Changing a minibinder against S-adenosylmethionine decarboxylase

The target is the S-adenosylmethionine decarboxylase proenzyme from Alteromonadaceae, the precursor of an enzyme of polyamine synthesis. The site is an exposed strand edge with a helix and loops nearby, and a 79-residue minibinder pairs its third strand with that edge. Every structure and outcome here is predicted, and none comes from measurement.

Target sequence: MRLVSQQASVKGKHLLINLYEAKHLTSCTYIEEQLERVVRLCGATLLDINIHSFGENQGVTGVAMLAESHISIHTWPENGFAAIDVFMCGDCDPENAVAPLEAAFEAKRIEVTCIHRGTVGNSEKALK

Starting binder: QYQLIVPLDTKNASSVTFTYVSGGDIKLVRYKDDDIKGKFEYTLPVDDDKLLHDVTIEVNIDGVKKVETKTYKVQLVSQ

Computed backbone of the complex, before any changes:
Amino acid sequence: MRLVSQQASVKGKHLLINLYEAKHLTSCTYIEEQLERVVRLCGATLLDINIHSFGENQGVTGVAMLAESHISIHTWPENGFAAIDVFMCGDCDPENAVAPLEAAFEAKRIEVTCIHRGTVGNSEKALK
Amino acid sequence: QYQLIVPLDTKNASSVTFTYVSGGDIKLVRYKDDDIKGKFEYTLPVDDDKLLHDVTIEVNIDGVKKVETKTYKVQLVSQ
């Protein structure tokens, strides 16, 4: 679904993504690869990425710093749950992150909330 | 705790997606595969106490998608 307002523009779109009954939640290498792929699919520019493991077979926390803002992830493999933030400004399409993340972690249920940040007046062009 | 309860028999579907607005934000909830087997109602989160919500429902059966929008009442669910 494309989130566009023709009457107002926004500075950024912030997707809060909850993945349930997910797999592959303990591998820093895999998670890093998936976040890098998502950055490219959303049209964003990666500046730095840091993924931290809390131990063997434990959860992972990570942040990808982007020219356009960030992607973050925190996983609870014991619950099959991952919380992912995708925040992007400019000409990026953060909605493009949803399907790849859903597939990469084999989630059986997802919940997404899209929050518009920084809405500005009607004299500006609509954001994509 | 307020929730939306959507009665829907999704027998034979591979996925069902719910899209709606709650608390001023766009929500998307999707169930796939084993999470929809034998299921005939779905509980959706809400961020407000508005009585009525329009929910767009997309059901995917063998790659064929059927989409419709229906209105549901918020219900109070005991903790």

All changes are in the binder. Each variant is made from and compared with the current lead, the best design so far.

Problem: Binder Leu28 lies against target Ile110 and Val112 and shares a backbone hydrogen bond with the latter. What does L28H do?

Solution: Predicted affinity decreases sharply, and no reliable binding arrangement emerges. A polar imidazole probably suits this hydrophobic patch much less than leucine does.

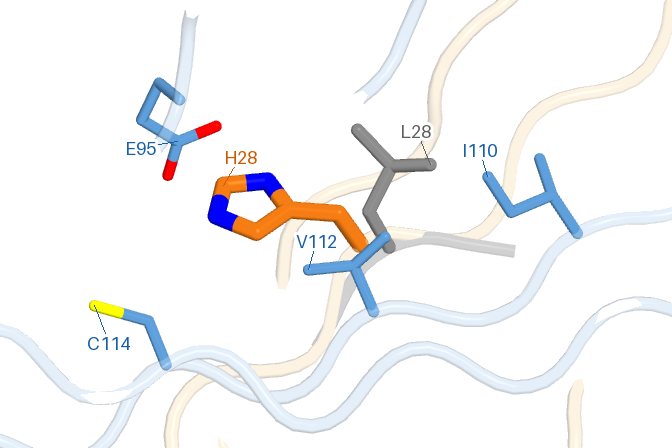
L28H, with the old side chain gray, the new one orange, and target Glu95, Ile110, Val112 and Cys114 blue. Here and below, any dashes link polar atoms that lie close in one sampled model; the description keeps to bonds found in a majority of the models.

Problem: Binder Val29 touches target Glu111, Arg30 forms a salt bridge with target Glu102, and Asp35 sits near target Glu21. How do V29H, R30I and D35N fare together?

Solution: The variant scores far below the current lead, and its placement is uncertain. Losing the salt bridge may contribute, but the three effects cannot be separated.

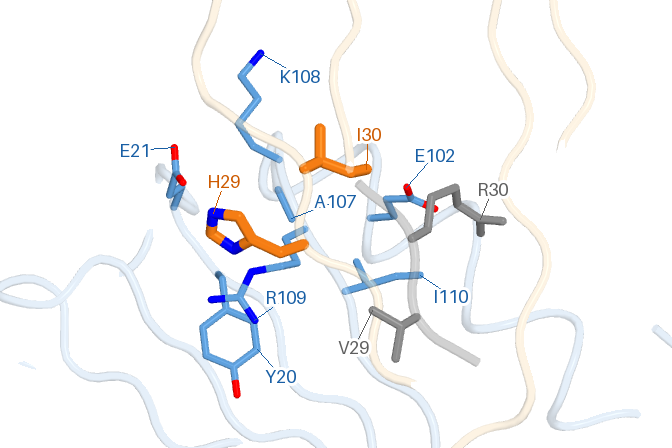
R30I and V29H overlaid on the earlier pose, near target Glu102, Arg109 and Ile110.

Problem: Binder Lys27 hydrogen-bonds to target Thr113, Arg30 reaches target Glu102 and Ile110, and Tyr31 rests on target Arg109. What follows from K27S, R30Y and Y31E?

Solution: Computed binding goes down steeply, leaving no dependable model of the complex. Removing two positive charges and adding a negative one may be a poor match for the nearby target glutamates.

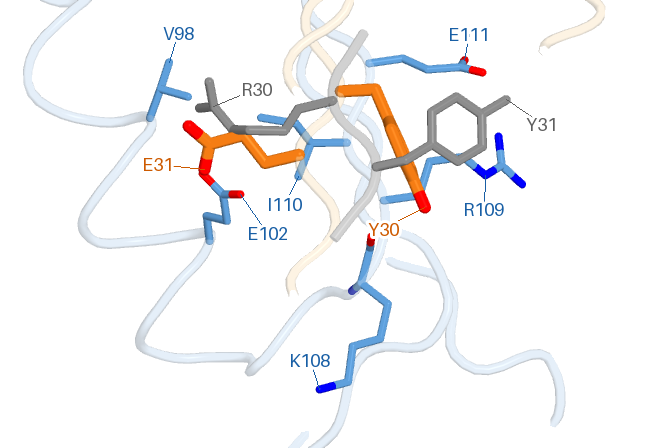
R30Y and Y31E overlaid on the earlier pose, near target Glu102, Arg109 and Ile110.

Problem: At the strand's end, binder Lys32 makes a salt bridge with target Glu102 and a backbone hydrogen bond with target Lys108. What about K32P?

Solution: The change is predicted to be strongly deleterious, with no clear docking position. Proline lacks both the charge and a backbone NH, so it probably disturbs strand pairing as well as removing the salt bridge.

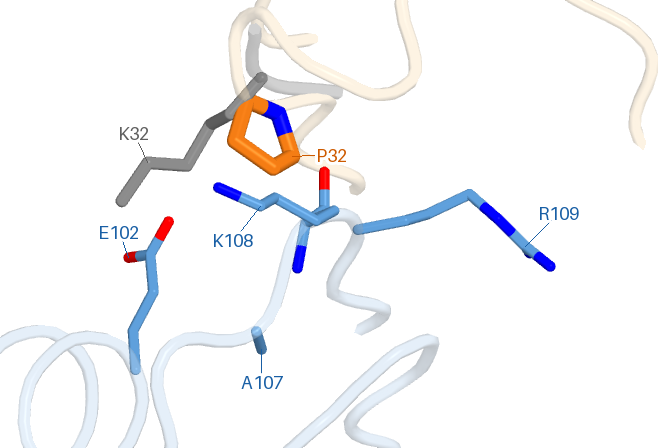
K32P overlaid on the earlier pose, near target Glu102 and Lys108.

Problem: Binder Asp25 touches target Thr113, Leu28 covers target Ile110 and Val112, and Lys32 pairs with target Glu102. What do D25L, L28R and K32E do?

Solution: The variant is predicted to bind far worse and cannot be placed reliably. A charge on the hydrophobic patch and an acid facing target Glu102 are both plausible causes.

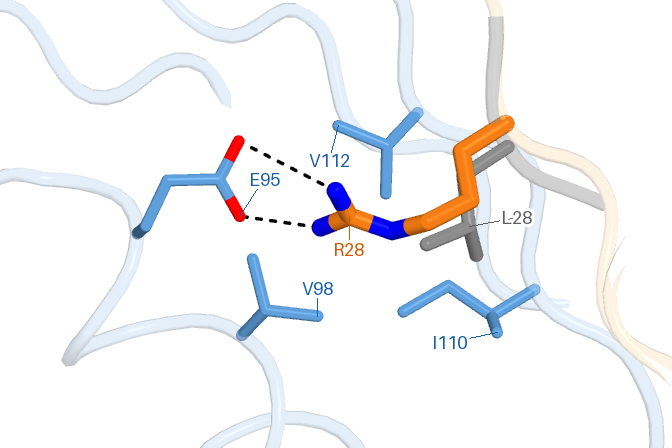
L28R among target Glu95, Val98, Ile110 and Val112.

Problem: Binder Val29, Arg30 and Asp35 neighbor target Glu111, Glu102 and Glu21, respectively. How does combining V29K, R30A and D35V turn out?

Solution: Predicted affinity decreases greatly, and the contacts are unresolved. Alanine cannot replace arginine's salt bridge, though the other changes may also matter. The starting design remains the current lead.

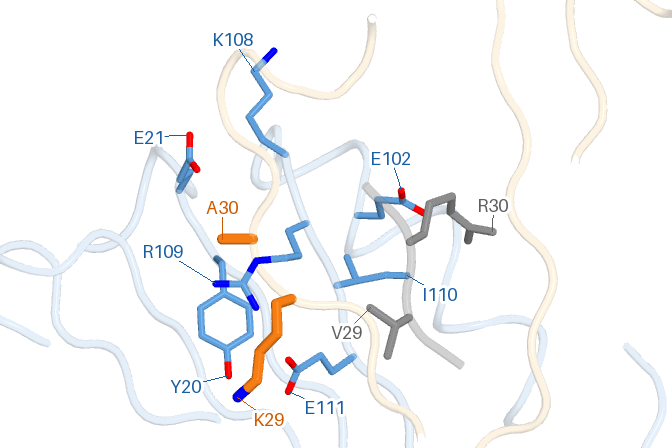
R30A and V29K overlaid on the earlier pose, near target Glu102, Ile110 and Glu111.

Problem: Early in the third strand, binder Asp25 rests against target Thr113. What is the effect of D25M?

Solution: It is predicted to be about neutral and is not kept. Methionine reaches target Ile115 as well as Thr113, but the added contact brings no evident gain.

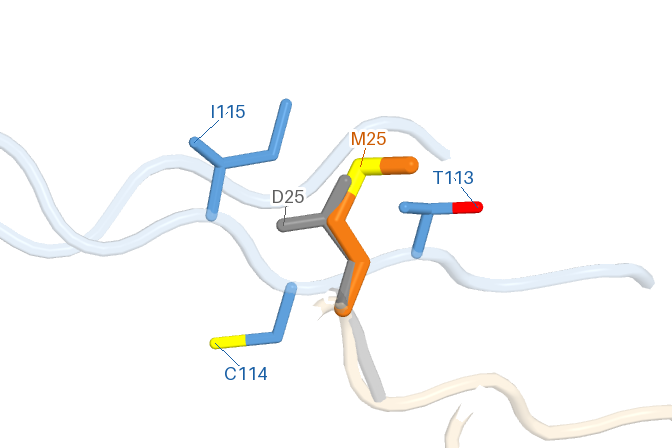
D25M beside target Thr113, Cys114 and Ile115.

Problem: What if the same binder aspartate, against target Thr113, takes the change D25N?

Solution: Computed binding goes up, and this variant becomes the current lead. Asn25 still touches target Thr113, while binder Lys27 keeps its hydrogen bond there but loses its close packing. The contacts do not explain the gain, nor does charge removal alone, since methionine is also uncharged.

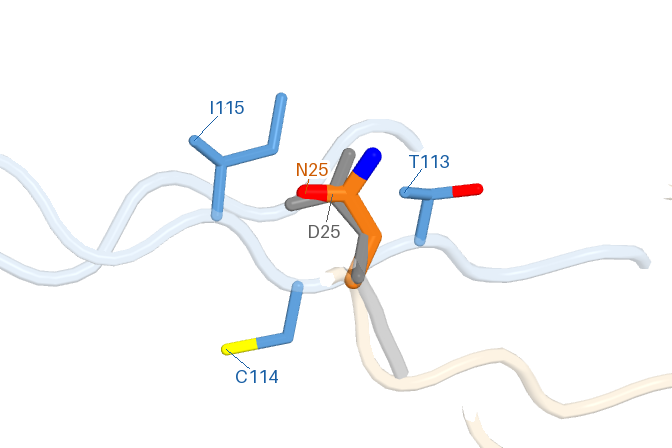
D25N beside target Thr113, Cys114 and Ile115.

Problem: Binder Ile26 touches target Leu3 and pairs its backbone with target Cys114, while Ile36, in a binder loop, has no lasting target contact. What do I26T and I36T bring?

Solution: The variant scores above the current lead, and both changes carry forward. Thr26 keeps the backbone bond but leaves target Leu3, Thr36 stays uninvolved, and binder Lys27 again nestles against target Thr113. Threonine may preserve the strand while exposing less hydrophobic surface, but either change could be responsible.

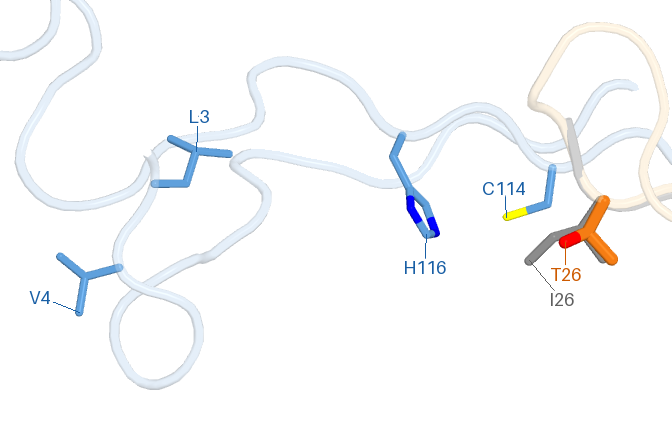
I26T near target Leu3, Val4, Cys114 and His116.

Problem: Binder Arg30 engages target Glu102 and Ile110, Tyr31 lies on target Arg109, and loop residue Pro45 grazes target Glu111. What happens with R30E, Y31H and P45R?

Solution: Together they are predicted to be highly deleterious. Glu30 retains the backbone bond to target Ile110 but loses the packing and puts a negative charge near target Glu102. His31 still meets target Arg109, Arg45 makes no stable contact, and binder Lys27 loses its hydrogen bond. Trading a salt bridge for repulsion is the likeliest cause.

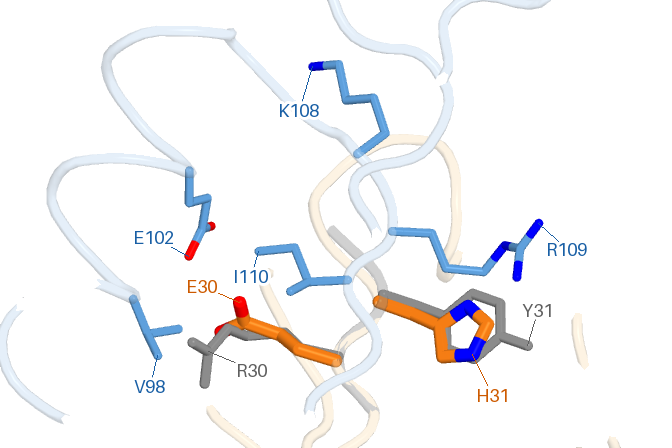
R30E and Y31H near target Glu102, Arg109 and Ile110.

Problem: Binder Asn25 contacts target Thr113, and Arg30 bridges to target Glu102. How do N25S and R30Y fare?

Solution: Computed binding goes far down, and the binder's position becomes uncertain. Tyrosine cannot supply arginine's charge, although the serine may share the blame.

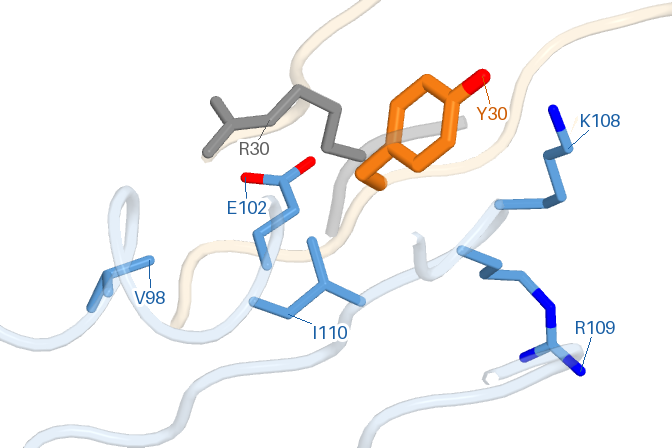
R30Y overlaid on the earlier pose, near target Val98, Glu102 and Ile110.

Problem: In the binder's loops, Asp35 sits near the like-charged target Glu21, while Phe40 and Leu51 make no consistent target contact. What comes of D35L, F40N and L51E?

Solution: Predicted affinity increases, and all three changes enter the current lead. Leu35 lies against target Glu21 and Lys108, while Asn40 and Glu51 remain outside the interface. Replacing repulsion with packing plausibly helps, though D35L is not tested alone.

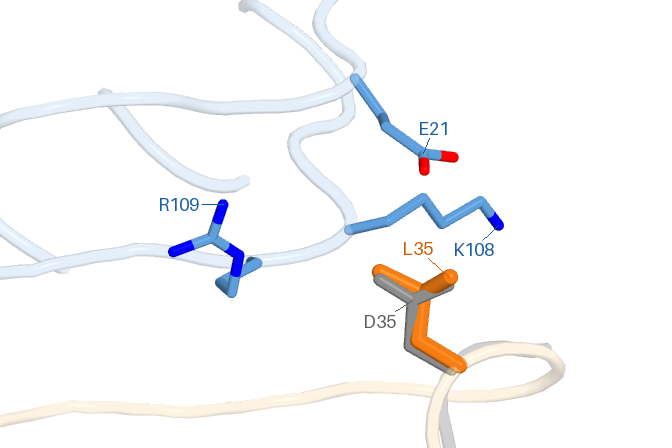
D35L beside target Glu21, Lys108 and Arg109.

Problem: With binder Asn25 against target Thr113, what does N25S do by itself?

Solution: The variant is predicted to bind worse. Serine only brushes target Thr113, Cys114 and Ile115. Farther along, binder Pro45 gains contact with target Glu111, but binder Leu35 loses its packing, and Asp33 exchanges its salt bridge to target Lys108 for a place near target Glu21. The shorter side chain may let the binder shift.

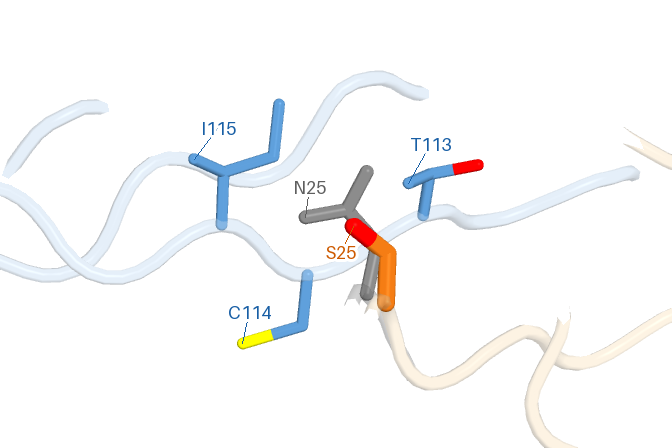
N25S beside target Thr113, Cys114 and Ile115.

Problem: On one face of the strand, binder Lys27, Val29 and Tyr31 meet target Thr113, Glu111 and Arg109, respectively. What results from K27L, V29D and Y31E?

Solution: This variant scores far below the current lead, with no trustworthy arrangement. Leucine cannot make lysine's side-chain hydrogen bond, and aspartate is a poor strand former that may repel target Glu111. Any of the three changes could contribute.

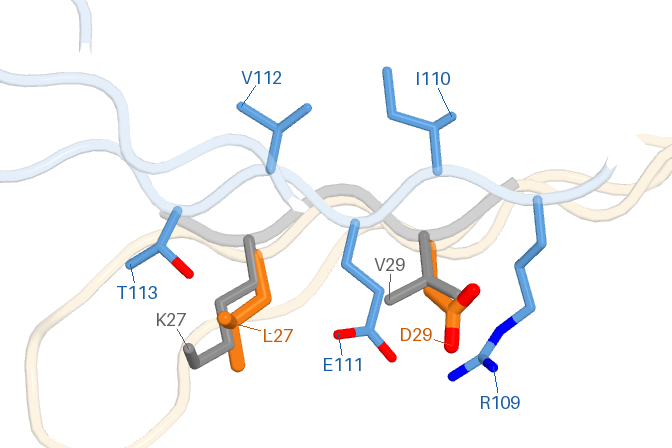
V29D and K27L along the target strand from Arg109 to Thr113.

Problem: Binder loop residue Asp47 only skims target Thr113. What does D47V do?

Solution: Computed binding goes down. Val47 holds no steady contact, and binder Leu28, Asp33 and Leu35 lose their respective interactions with target Ile110, Lys108 and Glu21. Binder Asp33 also approaches that glutamate. The effect seems indirect, perhaps through altered seating of the binder.

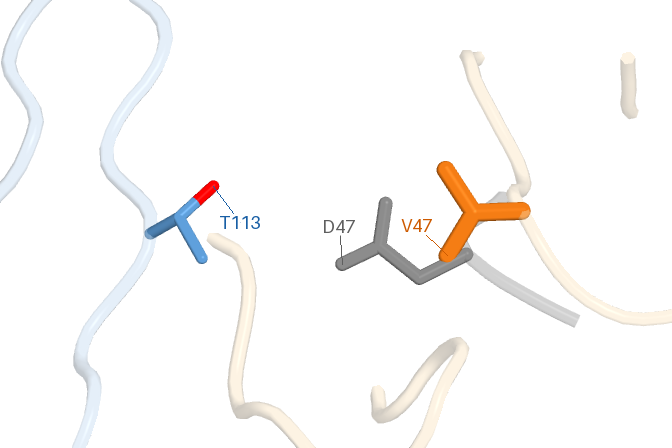
D47V near target Thr113.

Problem: Binder Asn25 touches target Thr113, Asp47 grazes it, and Tyr31 rests on target Arg109. How do N25D, Y31P and D47E turn out?

Solution: Predicted affinity decreases sharply, and no convincing complex forms in the model. N25D undoes an earlier gain and proline probably disrupts the pairing strand, while the role of D47E is unknown.

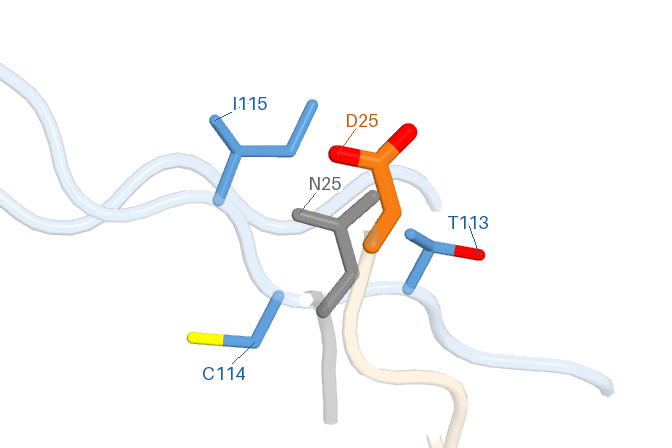
N25D beside target Thr113, Cys114 and Ile115.

The best design overall carries D25N, I26T, D35L, I36T, F40N and L51E. It is predicted to bind far better than the start, with a confidently modelled interface.

Final binder: QYQLIVPLDTKNASSVTFTYVSGGNTKLVRYKDDLTKGKNEYTLPVDDDKELHDVTIEVNIDGVKKVETKTYKVQLVSQ

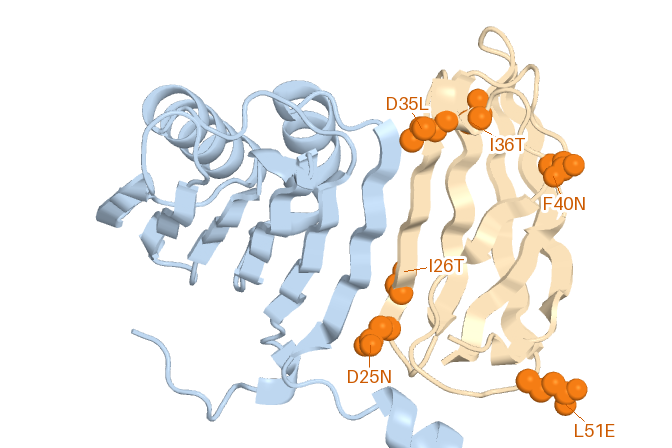
The final complex, with the target pale blue, the binder pale orange and the changed side chains as orange spheres.

The predictions favor a binder strand whose positions 26, 28, 30 and 32 make backbone hydrogen bonds with target Cys114, Val112, Ile110 and Lys108. On one face, they favor hydrophobic Leu28 over target Ile110 and Val112, with long, positive Arg30 and Lys32 reaching target Glu102. On the other, binder Lys27 offers a hydrogen bond, and Val29 and Tyr31 provide packing. Positions 27, 29, 30 and 31 are changed only in combinations, so their individual importance is inferred.

Toward the edges of the interface, the binder does best in these models with asparagine at 25, an acid at 33 facing target Lys108, and aspartate at 47. Threonine at 26 and leucine at 35 belong to favorable combinations. The predictions argue against proline in the pairing strand, polar or charged residues at 28, giving up arginine at 30, and acids facing the target's glutamates.